Sequence changes in an antibody Fv against gamma-glutamylcyclotransferase

Target, gamma-glutamylcyclotransferase from Paenibacillus: MISVFVYGTLLVGESNHYVVEPYLLSVTTGAVRGSLYQVGDYPALALPAEPDDERIVIGEWLKVTEEGLSAMDILEDYYGPGQTNEYERVWIRDRNGLHEGWVYIWTDVSGLTEITSGSWKAR

Starting Fv, with heavy chain (HC) and light chain (LC) each numbered sequentially: VH: QITLKESGPTLVKPTQTLTLTCTFSGFSLSERGMFSSWIRQPPGKALEWLASINRNDNKFYNPSLKSRLTVTKDTSKNQVVLTMTNMDPVDTATYYCARLYILNLDYWGQGTLVTVSS VL: DIQMTQSPSSLSTSVGDRVTITCRASQDIYKLLAWYQQKPGKAPKLLIYDASKLQSGVASRFSGSGSGTDFTFTISSLQPEDVATYFCQQAYIGEATFGQGTKLEIK

All structures and outcomes here are computed rather than measured, and real binding may differ.

1. Will the target be bound less tightly after changing LC Leu32 to Val? Result: Yes, predicted binding is far weaker. In the starting design, this CDR-L1 leucine rests against target Glu67, and with valine the Fv has no reliable placement on the target. Valine is also hydrophobic, but it is shorter and branches closer to the backbone, so it may not reach the nonpolar stem of the glutamate. The starting design remains the parent sequence.

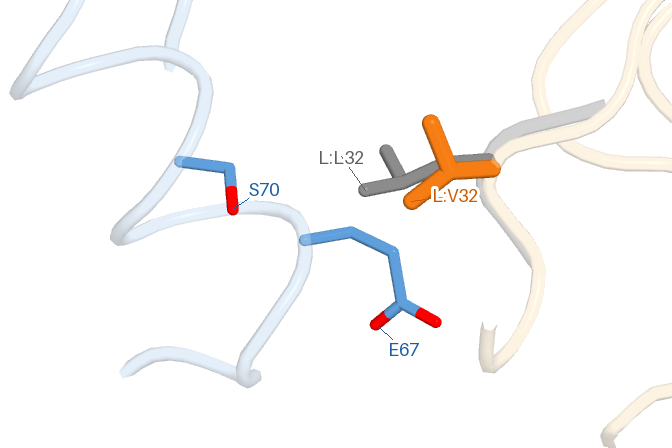
LC Leu32 to Val, overlaid on the parent's pose near target Glu67 and Ser70, with the old side chain gray, the new one orange and target residues blue. Throughout, dashed lines are the polar contacts of just the one model drawn; the discussion ignores those that don't recur across predictions.

2. Is the mutant with HC Arg32 to Ser and LC Leu32 to Asn an upgrade or a downgrade? Result: A large predicted downgrade. HC Arg32, in CDR-H1, forms a salt bridge with target Glu76, hydrogen bonds to Thr9 and lies against Tyr42 and Leu75. Serine has neither its charge nor its reach, while asparagine puts a polar amide where LC Leu32 meets target Glu67. No dependable complex emerges, and either change could be responsible. Neither is kept.

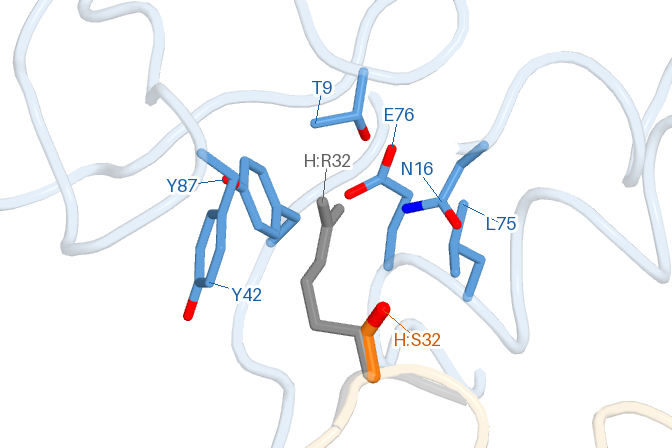
HC Arg32 to Ser, overlaid on the parent's pose near target Thr9, Tyr42, Leu75 and Glu76.

3. Is the HC Asn56 to Gln mutant worth synthesizing for tighter binding? Result: No, it is expected to bind far worse. This CDR-H2 asparagine hydrogen bonds to target Asp77 and Glu86. Glutamine offers the same amide on a side chain one carbon longer, yet the mutant's position on the target becomes uncertain. This suggests that the amide must sit at just the right distance from these acidic residues. Asparagine stays.

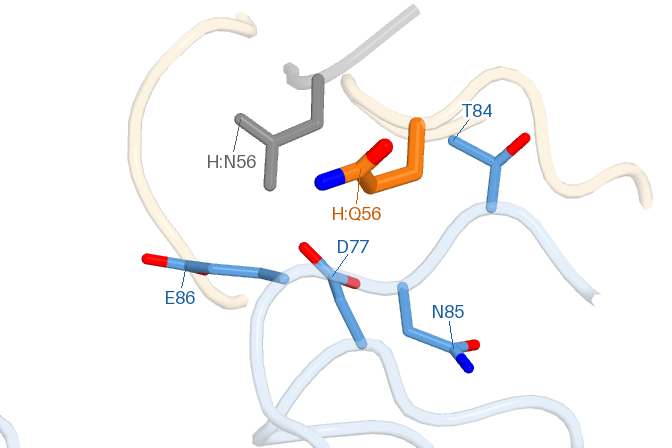
HC Asn56 to Gln, with target Asp77, Thr84, Asn85 and Glu86.

4. Does LC Lys53 to Arg do anything to binding at all? Result: Yes, it strengthens predicted binding. The lysine in CDR-L2 only grazes target Pro22 and Tyr23, whereas arginine settles against Pro22. Its longer side chain ends in a broad, flat group, which plausibly covers the proline ring better while keeping the positive charge. LC Arg53 joins the parent sequence.

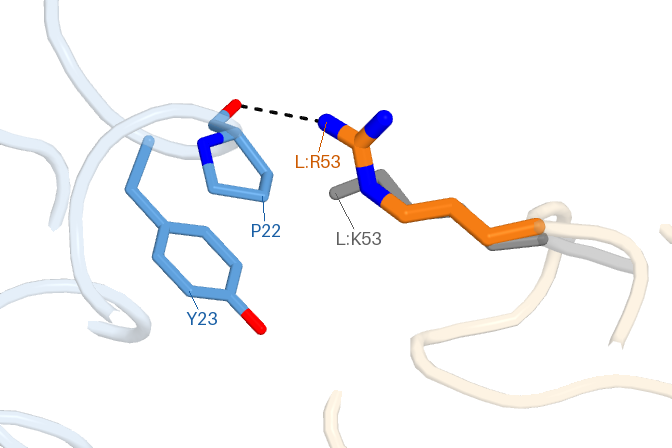
LC Lys53 to Arg, with target Pro22 and Tyr23.

5. Does pairing HC Phe35 to Thr with LC Tyr30 to Thr improve, impair or maintain binding? Result: It is predicted to impair it. HC Phe35, in CDR-H1, lies against target Ile74 and Tyr79, but threonine there makes no lasting contact. LC Tyr30, in CDR-L1, leans on target Glu66 and Glu67, which its replacement only brushes. New packing appears between HC Asn56 and target Asp77, HC Leu103 and target Ala71, and LC Ile93 and target Ile74. That apparently cannot make up for losing both aromatic rings, and the pair is dropped.

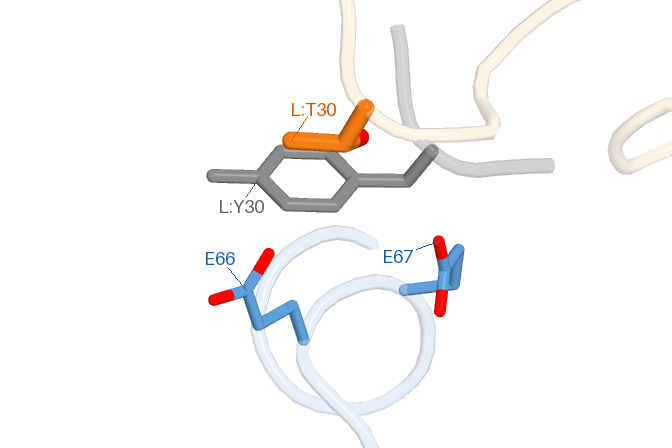
LC Tyr30 to Thr, with target Glu66 and Glu67.

6. Will the target be held less tightly after changing HC Met34 to Gln and HC Ile102 to Gly? Result: Yes, much less tightly in the prediction, which finds no convincing bound arrangement. HC Ile102, in CDR-H3, fits against a hydrophobic patch formed by target helix residues Val19, Ala71, Ile74 and Leu75. Glycine removes that side chain and makes the loop more flexible. This seems the likelier cause, since HC Met34 in CDR-H1 has no consistent target contact, but replacing the methionine could also unsettle its own loop. The parent sequence is unchanged.

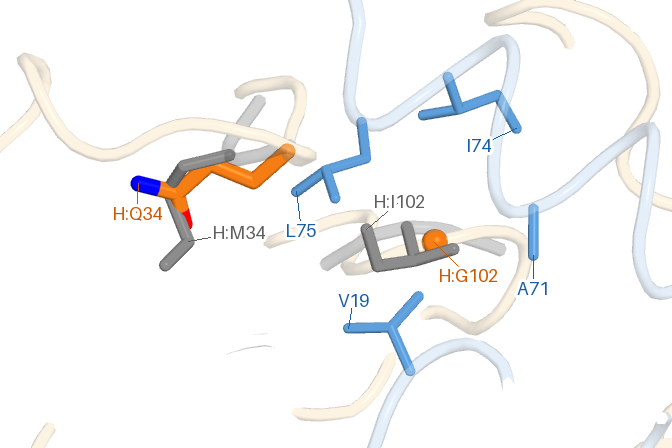
HC Ile102 to Gly and HC Met34 to Gln, overlaid on the parent's pose near target Val19, Ala71, Ile74 and Leu75.

7. For binding, is HC Tyr101 to Trp together with LC Asp50 to Met an upgrade or a downgrade? Result: A steep computed downgrade, with no trustworthy fit to the target. HC Tyr101, in CDR-H3, hydrogen bonds to target Tyr18. LC Asp50, in CDR-L2, hydrogen bonds to target Tyr23 and rests against it. Tryptophan is bulkier and lacks the hydroxyl, and methionine is a poor substitute for a carboxylate as an acceptor. Both links may therefore suffer, though their separate importance is unknown. Both changes are discarded.

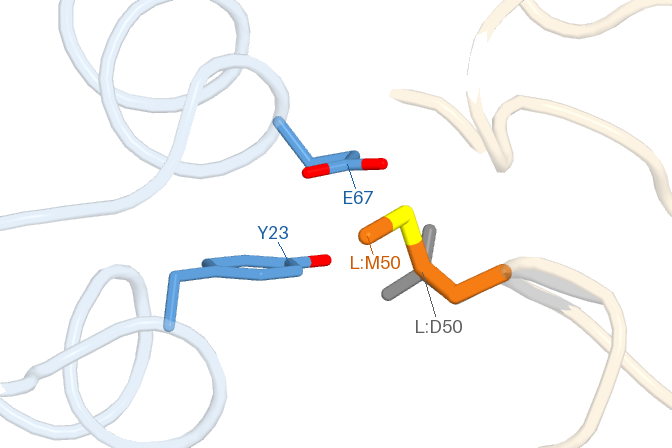
LC Asp50 to Met, overlaid on the parent's pose near target Tyr23 and Glu67.

8. If the goal is tighter binding, is the HC Asn58 to Lys mutant worth making? Result: Yes, it is predicted to bind better. The CDR-H2 asparagine sits against target Tyr79 and hydrogen bonds to the backbone of Thr84; in this model, lysine keeps only the Tyr79 contact. Elsewhere, HC Leu103 gains packing with target Ala71, while HC Phe35 loses it with target Ile74 and LC Arg53 with target Pro22. These contacts do not explain the gain, although a positive charge may suit a region containing target Asp77 and Glu86. HC Lys58 is carried forward.

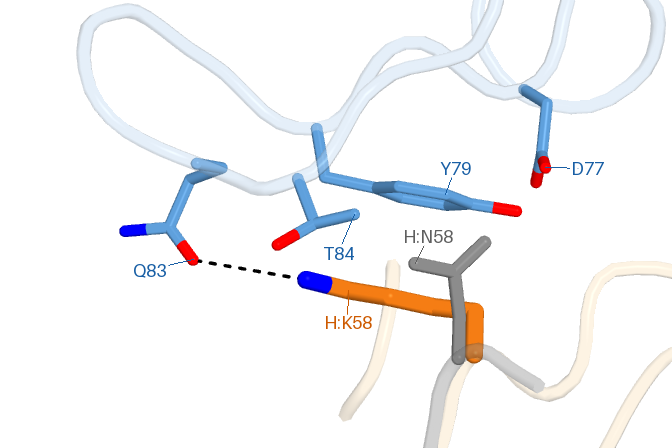
HC Asn58 to Lys, with target Asp77, Tyr79, Gln83 and Thr84.

9. Does HC Gly33 to Tyr have any effect on binding? Result: Yes, it greatly weakens modelled binding. This CDR-H1 glycine makes only glancing contact with target Ile74 and Leu75, and with tyrosine the Fv can no longer be placed with confidence. There may be no room for a ring so close to the target helix, or the loop may need a backbone shape that favors glycine. Glycine is retained.

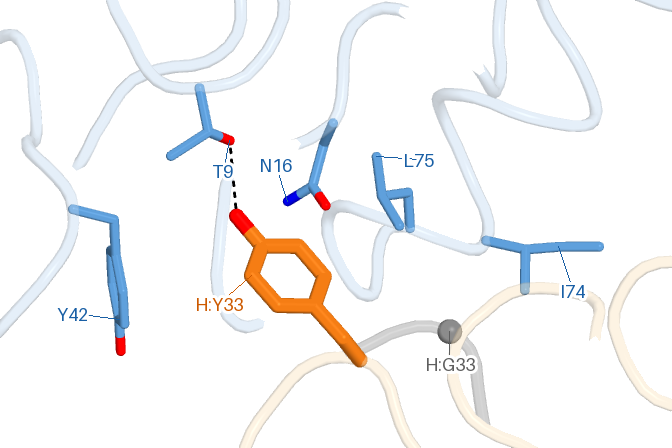
HC Gly33 to Tyr, with target Thr9, Asn16, Tyr42, Ile74 and Leu75.

10. Is HC Ile102 to Asp likely to improve, impair or maintain binding? Result: It is expected to impair it severely. In the current parent sequence, the isoleucine nestles against target Val19, Ala71 and Leu75, whereas the mutant has no well-defined binding mode. Burying a carboxylate among these nonpolar side chains would strip away its water without supplying a polar partner, which probably accounts for the loss. Isoleucine stays.

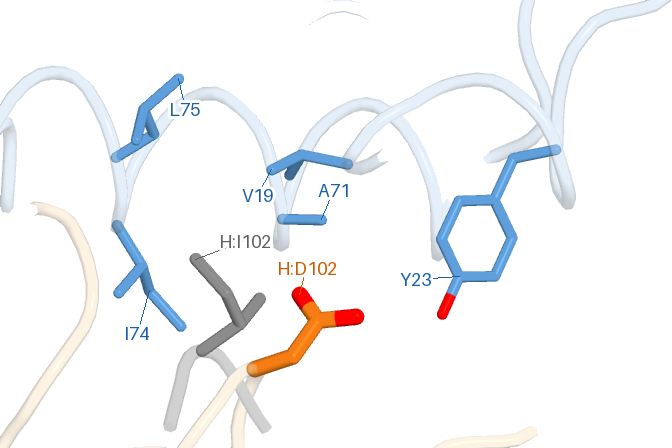
HC Ile102 to Asp, overlaid on the parent's pose near target Val19, Ala71, Ile74 and Leu75.

11. Is the mutant combining HC Arg32 to Pro and LC Leu32 to Val a step up or down? Result: A long step down in predicted binding, leaving the complex uncertain. Proline cannot reproduce the arginine's salt bridge to target Glu76 or its side-chain reach toward Thr9, Tyr42 and Leu75, and it may distort CDR-H1. However, LC Val32 beside target Glu67 is already very damaging alone in mutant 1, so the cost of proline cannot be separated out. Neither change is adopted.

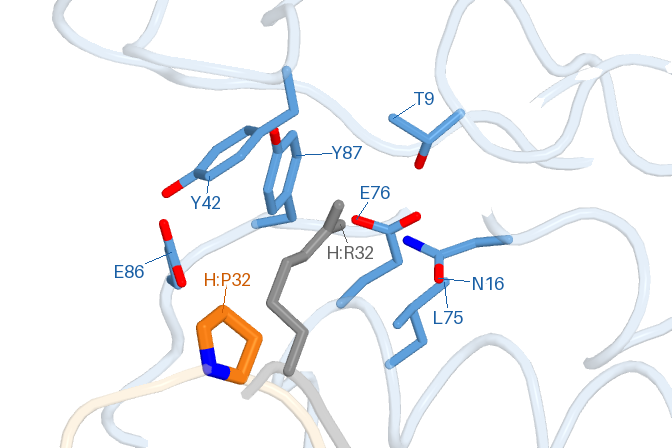
HC Arg32 to Pro, with target Thr9, Tyr42, Leu75 and Glu76.

12. Does LC Leu32 to Thr upgrade or downgrade binding? Result: It is a major predicted downgrade. Leucine lies against target Glu67, while the threonine mutant lacks a credible position on the target. Threonine is polar and valine is not, but both are short, branch at the first side-chain carbon and fare badly here. Leucine's length and shape therefore seem to matter beyond hydrophobicity alone. The parent sequence keeps it.

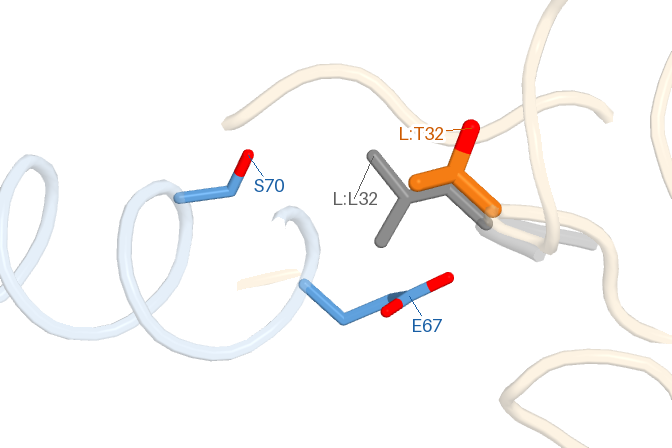
LC Leu32 to Thr, overlaid on the parent's pose near target Glu67 and Ser70.

13. Would the LC Gly94 to Ile mutant be worth synthesizing for a tighter hold? Result: Yes, computed binding improves. The glycine in CDR-L3 has no persistent contact with the target, but isoleucine reaches target Ile74, and HC Phe35 also regains its packing against that residue. Covering more of this nonpolar side chain is a plausible source of the benefit. LC Ile94 enters the parent sequence.

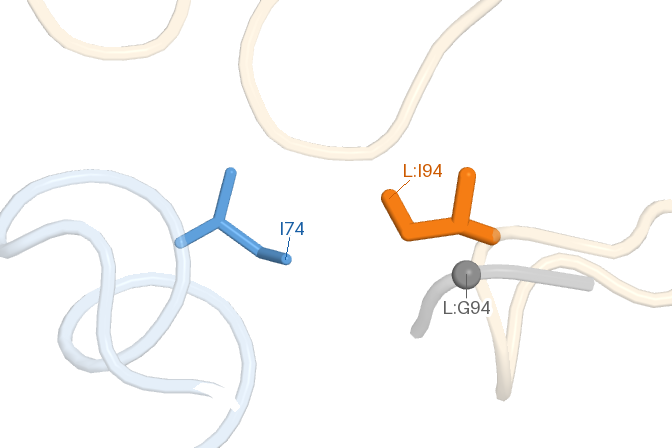
LC Gly94 to Ile, with target Ile74.

14. Do HC Glu31 to Thr and HC Ser36 to Val together do anything to binding? Result: Yes, they are predicted to strengthen it. Neither CDR-H1 position touches the target consistently before or after, and HC Phe35 loses its packing with target Ile74, so the contacts offer no explanation. Removing a negative charge may ease repulsion from this acidic site, or valine may help support the loop, but neither change is tested alone. Both are kept.

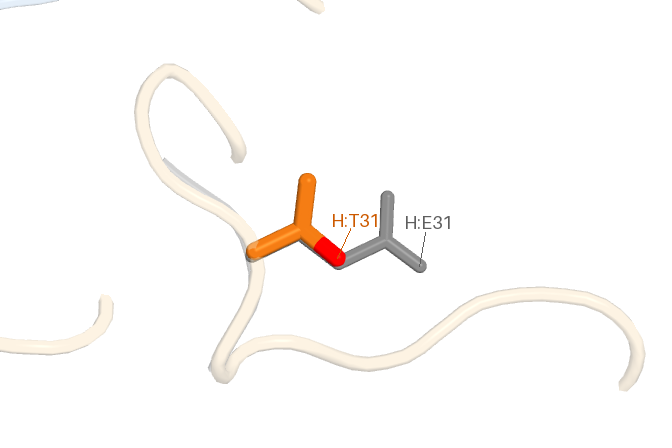
HC Glu31 to Thr, with no target residue close enough to be drawn.

Mutant 14 is the best design overall, with a confidently modelled interface and far better predicted binding than the start. It carries HC Glu31 to Thr, HC Ser36 to Val, HC Asn58 to Lys, LC Lys53 to Arg and LC Gly94 to Ile.

Its sequence: VH: QITLKESGPTLVKPTQTLTLTCTFSGFSLSTRGMFVSWIRQPPGKALEWLASINRNDKKFYNPSLKSRLTVTKDTSKNQVVLTMTNMDPVDTATYYCARLYILNLDYWGQGTLVTVSS VL: DIQMTQSPSSLSTSVGDRVTITCRASQDIYKLLAWYQQKPGKAPKLLIYDASRLQSGVASRFSGSGSGTDFTFTISSLQPEDVATYFCQQAYIIEATFGQGTKLEIK

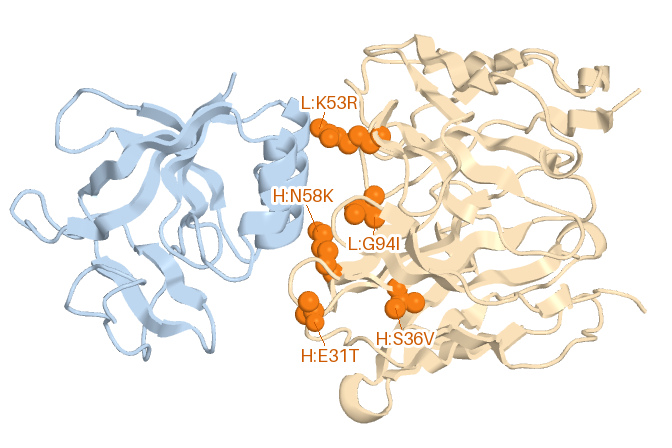
The whole final complex, with the target pale blue, the binder pale orange and side chains that differ from the start as orange spheres.

What does this target want from a binder? Around its acidic residues, the predictions favor positive charges and well-spaced hydrogen bonds. HC Arg32 pairs with target Glu76 and HC Arg55 with target Glu86, while HC Asn54 and Asn56 both bond to target Asp77. HC Lys58 joins HC Phe35 and Phe60 around target Tyr79, and in the final model it also bonds to the backbone of target Thr84.

Along the target's helices, the predictions favor sizeable nonpolar side chains: HC Ile102 against Val19, Ala71 and Leu75, HC Leu103 against Ser70 and Ala71, LC Ile94 against Ile74, and LC Leu32 against Glu67. Nearby, LC Tyr30 and Lys31 cover target Glu66 and Glu67. Hydrogen bonds link HC Tyr101 to target Tyr18, LC Asp50 to target Tyr23, and LC Arg53 to the backbone of target Pro22.

The clearest things to avoid, by these predictions, are a short branched residue at LC 32, a longer amide at HC 56, a bulky ring at HC 33 and a negative charge at HC 102. Replacing HC Arg32, HC Phe35, HC Tyr101, LC Tyr30 or LC Asp50 also looks risky, though that evidence comes only from paired changes.